# Nanobody edits against a GTP-binding protein from Myxococcia

Target, the GTP-binding protein: MATVDLRRNVLVLKVVLTGPPAVGKSTRLEQLGEAGRSERFGSTLSGPTRMAALPLTSEREGRAVEVEVYEWHGAEKADIRAKGLFVGLDGLIYVADAREDRYVDTVGQLDYFVEVAGKSKVQRLPGLLVLGQMDEGFLRLPTLAPKLKGPTWSAKLEAPVDDAAPFVEAVRVFGEVMLARNL

Starting nanobody (VHH), numbered sequentially along the chain: QVQLVETGGGLVQAGGSLRLSCAASGRTSGIIAMAWFRQAPGTEREFVALIVGFSRTYYADSVKGRFVISRDNDKNMAYLQMNSLKSEDTAIYYCGAYEGLDISASGNFDGVNYWGQGTQVTVSS

Predicted starting complex, target first:
């Protein structure tokens, strides 16, 4: 269920962005921050949690609507902060690797997210599946998406990491999807 | 299963206006977007307009500024307001509904999950 930030009078859709190492998660988050705003929170042995927020053009009950995207690397061992990060999630952005030799990492990181966040919760989460790579990769979404189990992939995007516009637009589209489901 | 029923088609003079409605029934909770397509005799069905959720809209270039798509979740309805109609707008108009969207660079919004049976729009000179 979406949360109201009473201080800003904004309806917040909470999203986690994750994926295997070296797929451009940080670059994707920076692209959202450039289009909206960015922030850092807390402290862990792994450093602060990074967040980007992207406003939607929609309003609901007289409030502006914002998608807040929190980066999760998944490297933290049984981290209590990771479980707190997943409280009240409205959606998942998953960045998959197009390189075939990284397939096990792509499936494995999603499985780990499902384990930490809880299978029943994840089965109810809408997901944005993003396929991009920093280098050559040959996997395509029709082949890969059926292998990525857990959330419902309500939106999918194949787009290169070095072009921000398709990804930012996909997050806005995904925000509208999440907003419609919370009605 | 979702069923879509279009209404509001008919004969209208060039320069006139018409409002199409699409009623969705059945298991509609999974629908994330609705669209209008049209097909003139001897042509392939072509994209007209899409609404994602309740406010993010996309239009074919041929109808931009003349047509407005909207959606009412309380009534499970989608609408197409067609203004400044031209003879080339003559077609059967089909409502479509989506359970998922592929946002790939083509922007064609293929992959409609459910279709209506269509409603005829005829624009006379």
């Amino acid at each position: 269920m979406a949360t109201v930030d009473l201080r800003r009078n904004v309806l917040v859709l909470k999203v986690v962005l994750t994926g295997p190492p070296a797929v451009g998660k940080s670059t994707r988050l920076e692209q959202l921050g450039e289009a909206g705003r960015s922030e850092r929170f807390g402290s862990t042995l792994s450093g602060p949690t990074r967040m980007a927020a992207l406003p939607l053009t929609s309003e609901r009950e007289g409030r502006a609507v914002e998608v807040e995207v929190y980066e999760w690397h998944g490297a933290e061992k049984a981290d209590i902060r990771a479980k707190g990060l997943f409280v009240g999630l409205d959606g998942l952005i998953y960045v998959a690797d197009a390189r075939e030799d990284r397939y096990v990492d792509t499936v494995g990181q999603l499985d780990y997210f499902v384990e930490v966040a809880g299978k029943s919760k994840v089965q109810r989460l809408p997901g944005l599946l993003v396929l991009g790579q920093m280098d050559e990769g040959f996997l395509r979404l029709p082949t890969l998406a059926p292998k990525l189990k857990g959330p419902t992939w309500s939106a999918k995007l194949e787009a290169p990491v070095d072009d921000a516009a398709p990804f930012v637009e996909a997050v806005r589209v995904f925000g509208e999807v999440m907003l419609a489901r919370n009605l | 299963q979702v069923q879509l029923v279009e209404t509001g088609g008919g004969l209208v003079q060039a320069g006139g206006s018409l409002r199409l409605s699409c009623a969705a029934s059945g298991r509609t909770s999974g629908i994330i977007a609705m669209a209008w397509f049209r097909q003139a005799p001897g042509t392939e069905r072509e994209f007209v307009a899409l609404i994602v959720g309740f406010s993010r809209t996309y239009y074919a270039d041929s109808v931009k500024g003349r047509f407005v798509i909207s959606r009412d979740n309380d009534k499970n309805m989608a609408y197409l307001q067609m203004n400044s109609l031209k003879s080339e707008d003559t077609a059967i108009y089909y409502c479509g509904a989506y359970e998922g969207l592929d946002i790939s660079a083509s922007g064609n919004f293929d992959g409609v999950n459910y279709w209506g049976q269509g409603t005829q729009v005829t624009v006379s000179s």

All structures and binding effects described here, however plausible, were computed rather than measured.

## CDR2 and CDR3 at the target's helix and strand

Trial 1 made the edit F54P in CDR2, after which the binder was predicted to bind more loosely than the reference (the best design so far, here the starting one). Binder F54 had rested against target A180 and L183, and the variant could not be placed reliably. Proline removes a backbone NH and restricts the chain, so it may have distorted the loop.

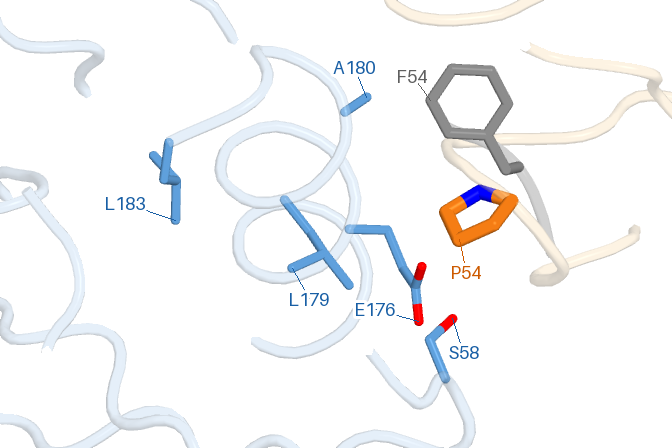
F54P, with the old side chain in gray, the new one in orange and target S58, E176, L179, A180 and L183 in blue. Dashes in these pictures mark polar contacts in a single prediction; some don't hold up in repeat predictions, and the text doesn't count them.

In trial 2, L101Q in CDR3 was predicted to reduce affinity greatly. The backbone of binder L101 had hydrogen-bonded to that of target S154 and K156, and the variant had no dependable docked structure. Glutamine could form the same bonds, so these contacts alone did not explain the loss. The hydrophobic side chain may have helped hold the loop in position.

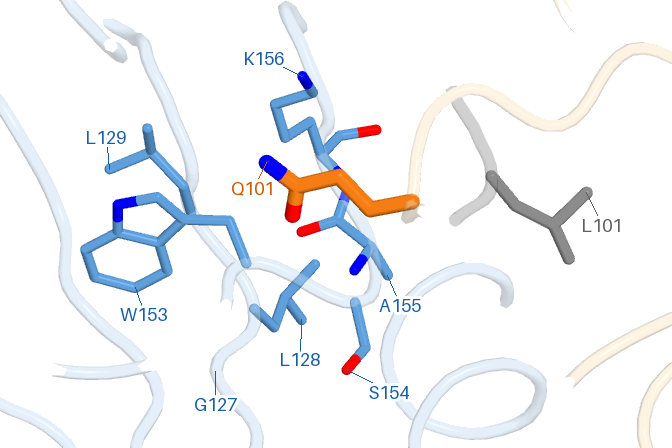
L101Q laid onto the earlier design's pose, near target residues including W153, S154, A155 and K156.

The modelled interface after I103D, in trial 3, was much less stable. Binder I103 had combined backbone pairing to target K156 with side-chain packing against helix residues A170 and V173. No clear binding mode remained. A carboxylate on this nonpolar patch would probably give up its water without gaining a partner.

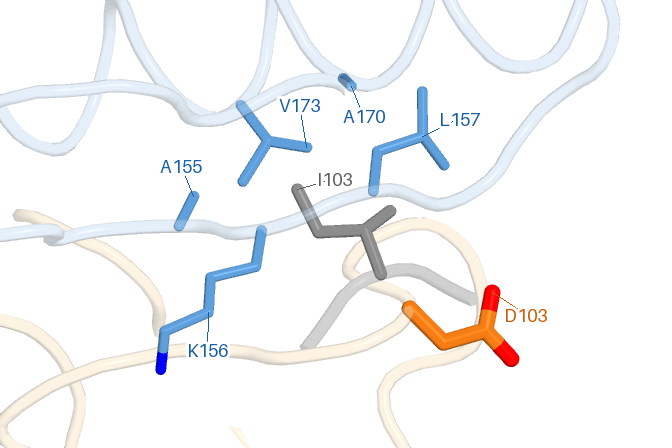
I103D beside target A155, K156, L157, A170 and V173.

Against the reference, S55D in trial 4 lost on predicted binding. Binder S55, in CDR2, had hydrogen-bonded to target S58 and E176, whereas the variant's placement was uncertain. Aspartate cannot normally donate a side-chain hydrogen bond, and its charge was probably repelled by target E176.

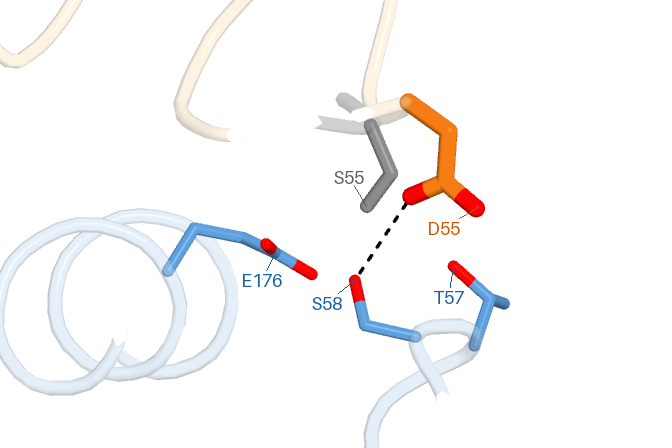
S55D near target T57, S58 and E176.

After G53L, in trial 5, the binder was expected to bind far more loosely. Binder G53, also in CDR2, had only grazed target E176 and A180, and the variant did not dock convincingly. A glycine lying so close to a helix may leave no room for a large side chain.

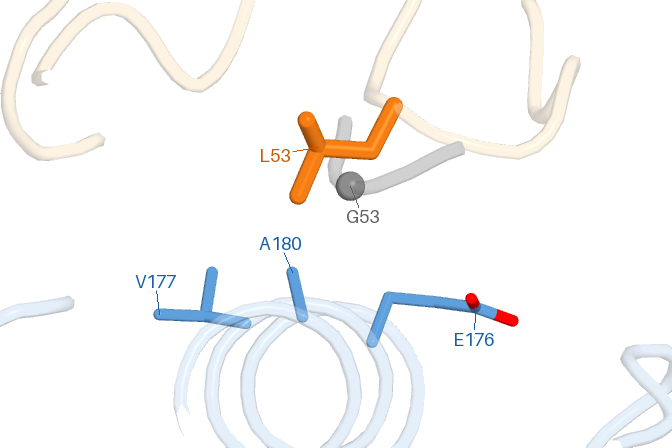
G53L beside target E176, V177 and A180.

In trial 6, L101N caused a large drop in predicted affinity. The complex could not be modelled with confidence, leaving the fate of the backbone bonds to target S154 and K156 unknown. Amides of two different lengths had now fared alike, suggesting that binder position 101 needed leucine's nonpolar character or shape.

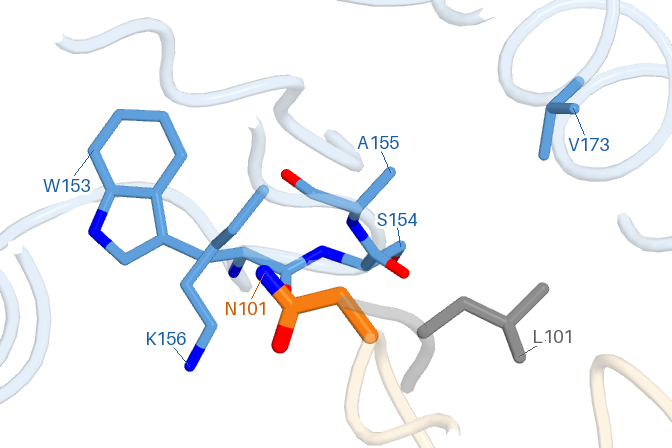
L101N laid onto the earlier design's pose, near target W153, S154, A155, K156 and V173.

## CDR2 and surrounding loop positions

The modelled interface after F54L, in trial 7, was about as stable as before. Binder F54's packing against target A180 and L183 gave way to glancing contact with target R60 and E176. That packing therefore seemed dispensable, and the earlier proline result more probably reflected backbone geometry than loss of the ring.

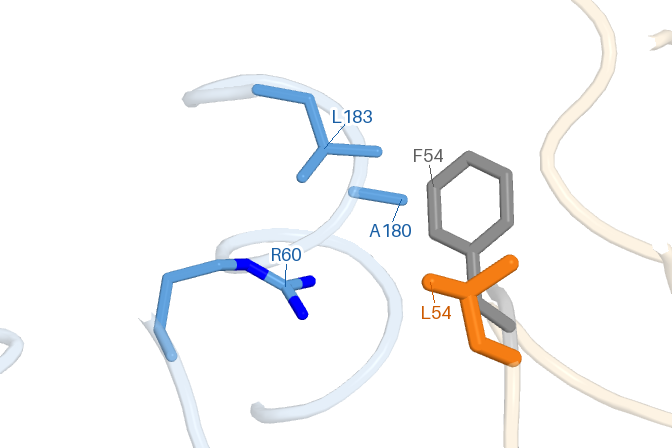
F54L near target R60, A180 and L183.

Against the reference, S55N in trial 8 roughly tied on predicted binding. Binder N55 kept the hydrogen bond to target S58 but lacked the one to E176. Asparagine is close to aspartate in size, so the comparison pointed to negative charge as the trouble with S55D.

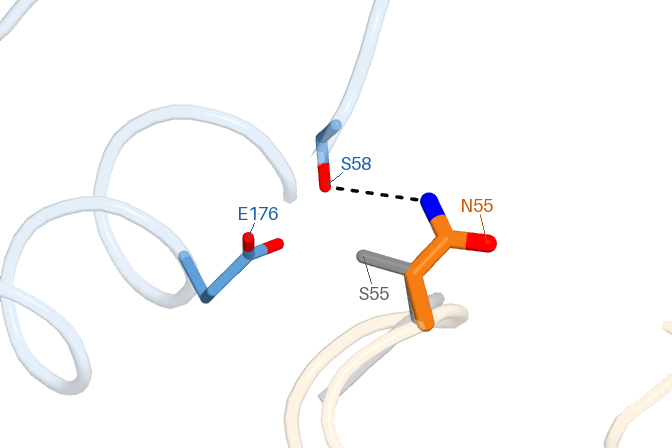
S55N beside target S58 and E176.

After G53F, in trial 9, the binder was predicted to bind much more weakly. Glycine's light contact with target E176 and A180 was replaced by no well-defined arrangement. As with leucine, the side chain may have crowded the helix, or the loop may have needed backbone angles that glycine adopts most easily.

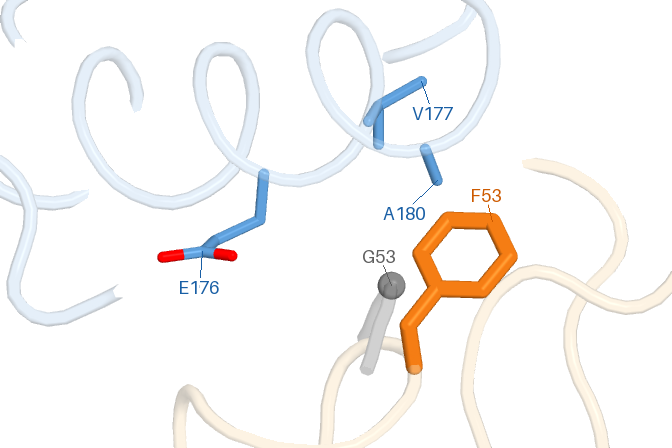
G53F beside target E176, V177 and A180.

In trial 10, E99D in CDR3 was essentially neutral for predicted affinity. Neither residue made a lasting contact with the target. Shortening the binder's side chain while keeping its charge apparently disturbed nothing that the interface relied on.

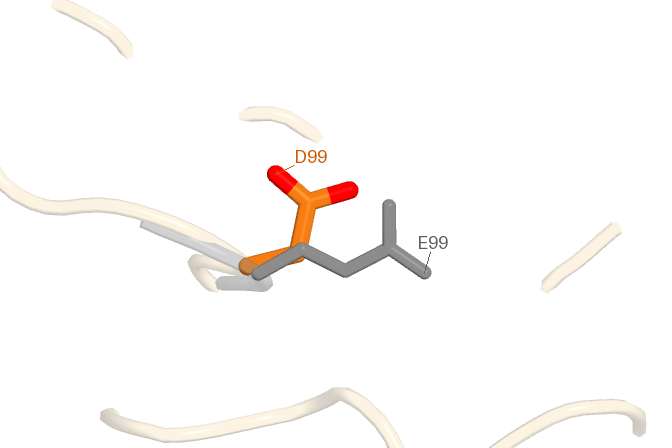
E99D, with no target residue close enough to be drawn.

The interface after F54Y, in trial 11, kept about the same computed stability. Binder Y54 still lay against target L183, though no longer against A180, and its hydroxyl gained no hydrogen bond to the target. The position thus accepted either aromatic ring as well as leucine.

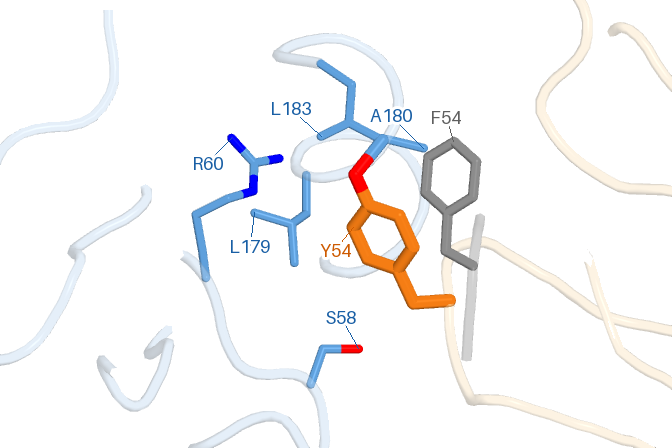
F54Y near target S58, R60, L179, A180 and L183.

Against the reference, I32S in trial 12 came out about level on predicted binding. This CDR1 position contacted target V177 as either isoleucine or serine. Since a small polar residue sufficed, hydrophobic bulk here probably contributed little.

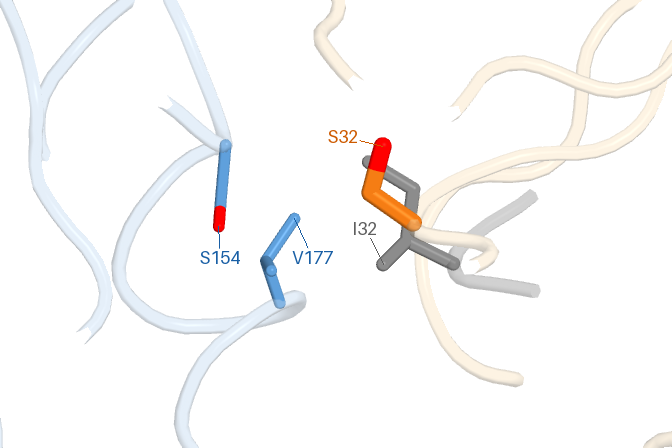
I32S near target S154 and V177.

After V52T, in trial 13, the binder was expected to bind more loosely. Binder V52, in CDR2, had brushed target V173, E176 and V177, and the variant yielded no trustworthy model of the complex. Threonine has nearly valine's shape, so the likely cost was a hydroxyl replacing a methyl in partly nonpolar surroundings. The starting design remained the reference.

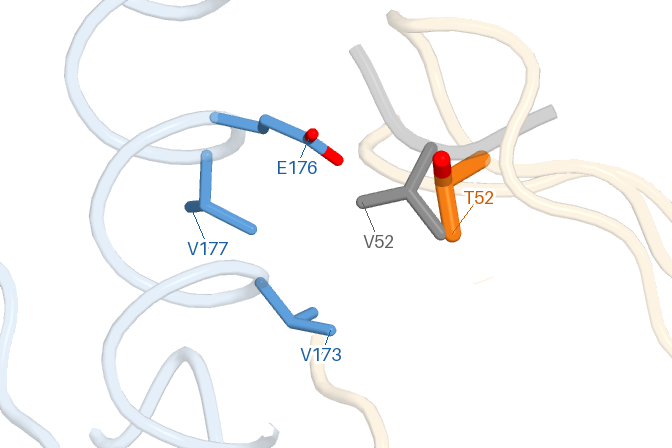
V52T beside target V173, E176 and V177.

## The target's strand and the region around E169

In trial 14, S104T in CDR3 enhanced predicted affinity. Binder S104 had lightly touched target K156 and E158, while T104 lightly touched L157, a shift too small to explain the gain. Threonine's β-branch favors an extended backbone and may have steadied the loop alongside the target strand. The edit was carried forward into the reference.

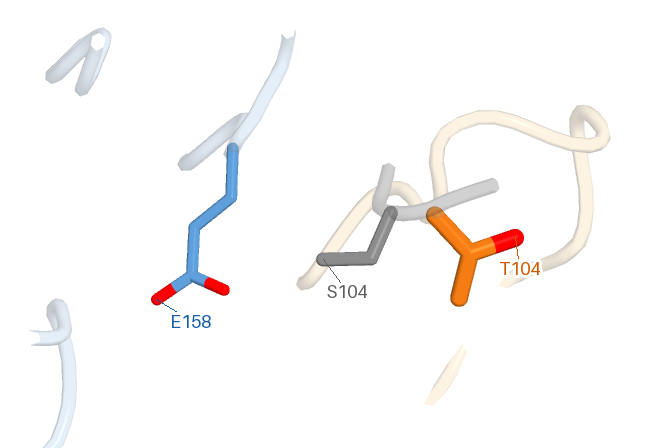
S104T near target E158.

The modelled interface after Y58W, in trial 15, was about as stable as that of the new reference. Binder W58, in CDR2, kept tyrosine's hydrogen bond to target E169 and its packing against V173, but no longer packed against E169. Elsewhere, binder V52 gained contact with target E176, while binder R56 lost both its packing against target R172 and the close approach of their positive charges. These changes may have offset one another, and tyrosine was retained.

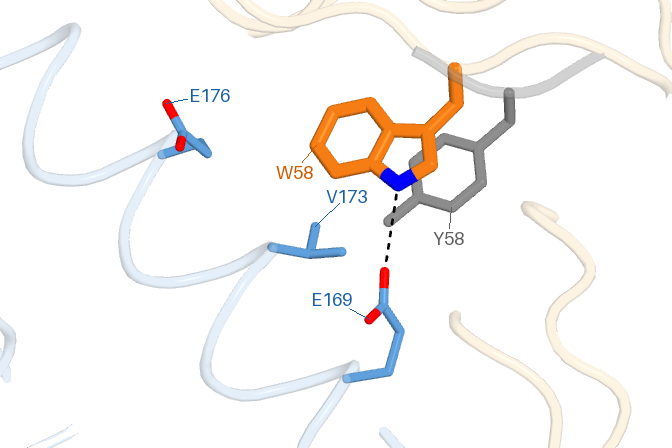
Y58W beside target E169, V173 and E176.

Against the reference, D102I in trial 16 won on predicted binding. Binder D102, in CDR3, had formed a salt bridge with target K156. I102 packed against that lysine instead, and binder A105 gained a backbone hydrogen bond to the backbone of target E158. Exposed salt bridges are often worth little, whereas isoleucine can cover lysine's aliphatic stem and favors strand geometry, which may have extended the pairing. The reference became D102I/S104T.

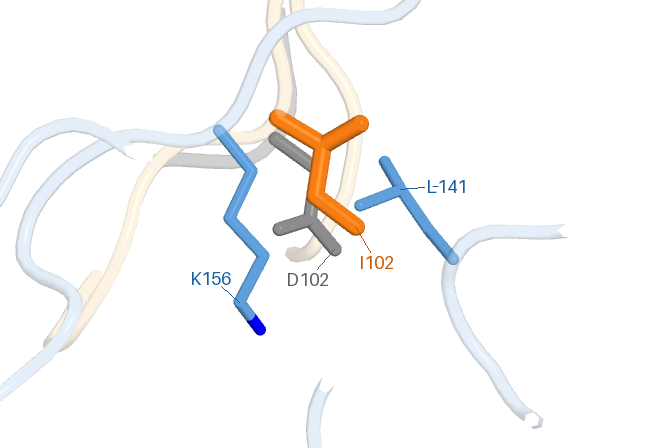
D102I near target L141 and K156.

After L101Q was tried again in trial 17, now on D102I/S104T, the binder was predicted to bind far more loosely. Binder L101 had still paired with the backbone of target S154 and K156, and the variant again lacked a reliable placement. The neighboring edits had evidently not relieved the dependence on leucine.

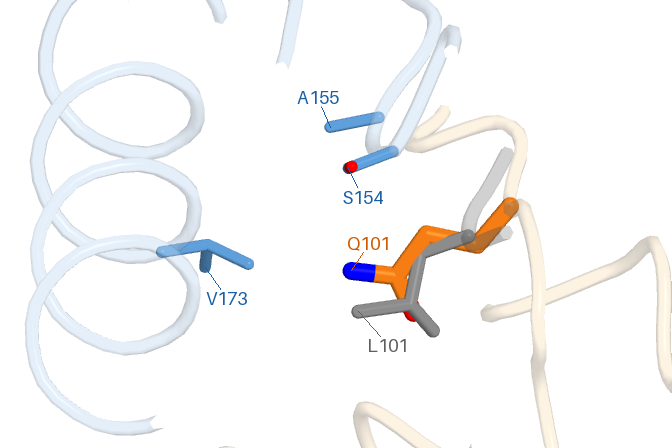
L101Q near target S154, A155 and V173.

In trial 18, G107L in CDR3 raised predicted affinity. Binder G107 had made no persistent contact with the target, whereas L107 packed against target E169. Binder R56 also gained packing against target V173 relative to the reference. Leucine probably added buried surface along the glutamate's methylene groups and may have reduced the loop's flexibility. The edit was kept.

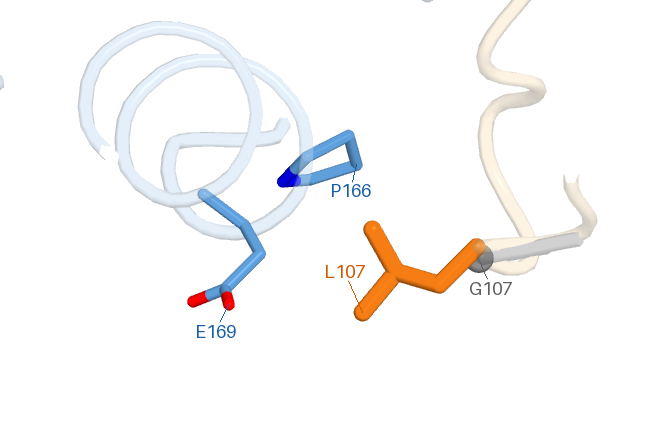
G107L near target P166 and E169.

## The whole interface

The best design overall was D102I/S104T/G107L, with a confidently modelled interface and much stronger predicted binding than the starting nanobody.

Final sequence: QVQLVETGGGLVQAGGSLRLSCAASGRTSGIIAMAWFRQAPGTEREFVALIVGFSRTYYADSVKGRFVISRDNDKNMAYLQMNSLKSEDTAIYYCGAYEGLIITASLNFDGVNYWGQGTQVTVSS

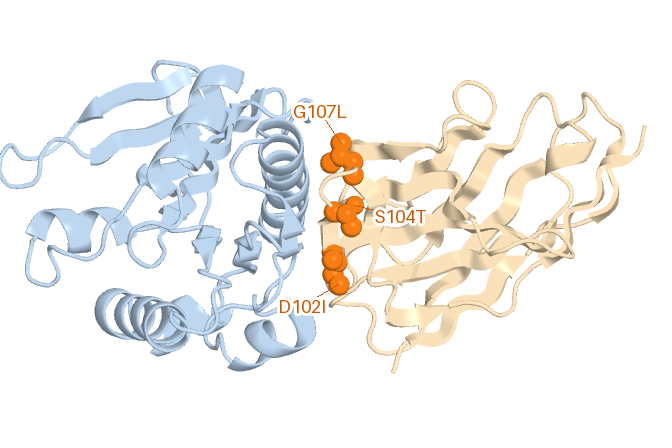
The whole final complex, with the target in pale blue, the binder in pale orange and the side chains that differ from the start as orange spheres.

The predictions favored a CDR3 paired backbone to backbone with the target's strand edge. Binder L101 bonded to target S154 and K156, I103 to K156 and E158, and A105 to E158. Side chains reinforced this pairing, with binder I103 against target L157, A170 and V173, and binder A105 against target A159. The preferred residues were leucine at 101, isoleucine at 103, β-branched residues at 102 and 104, and leucine at 107 to reach target E169.

Along the target helix, the models favored nonpolar V52 against target V173, glycine at binder position 53, and a neutral polar residue at 55 bonded to target S58. An aromatic hydrogen-bond donor at binder position 58, tyrosine or tryptophan, suited target E169. Binder R56 formed a salt bridge to that same glutamate despite lying near target R172, and framework K75 bonded to the backbone of target A180, although neither binder residue was edited. Binder positions 32, 54 and 99 accepted some substitution with no predicted benefit.

The changes that the predictions disfavored in the binder were polar amides at 101, negative charge at 103 or 55, a hydroxyl at 52, bulky side chains at 53 and proline at 54.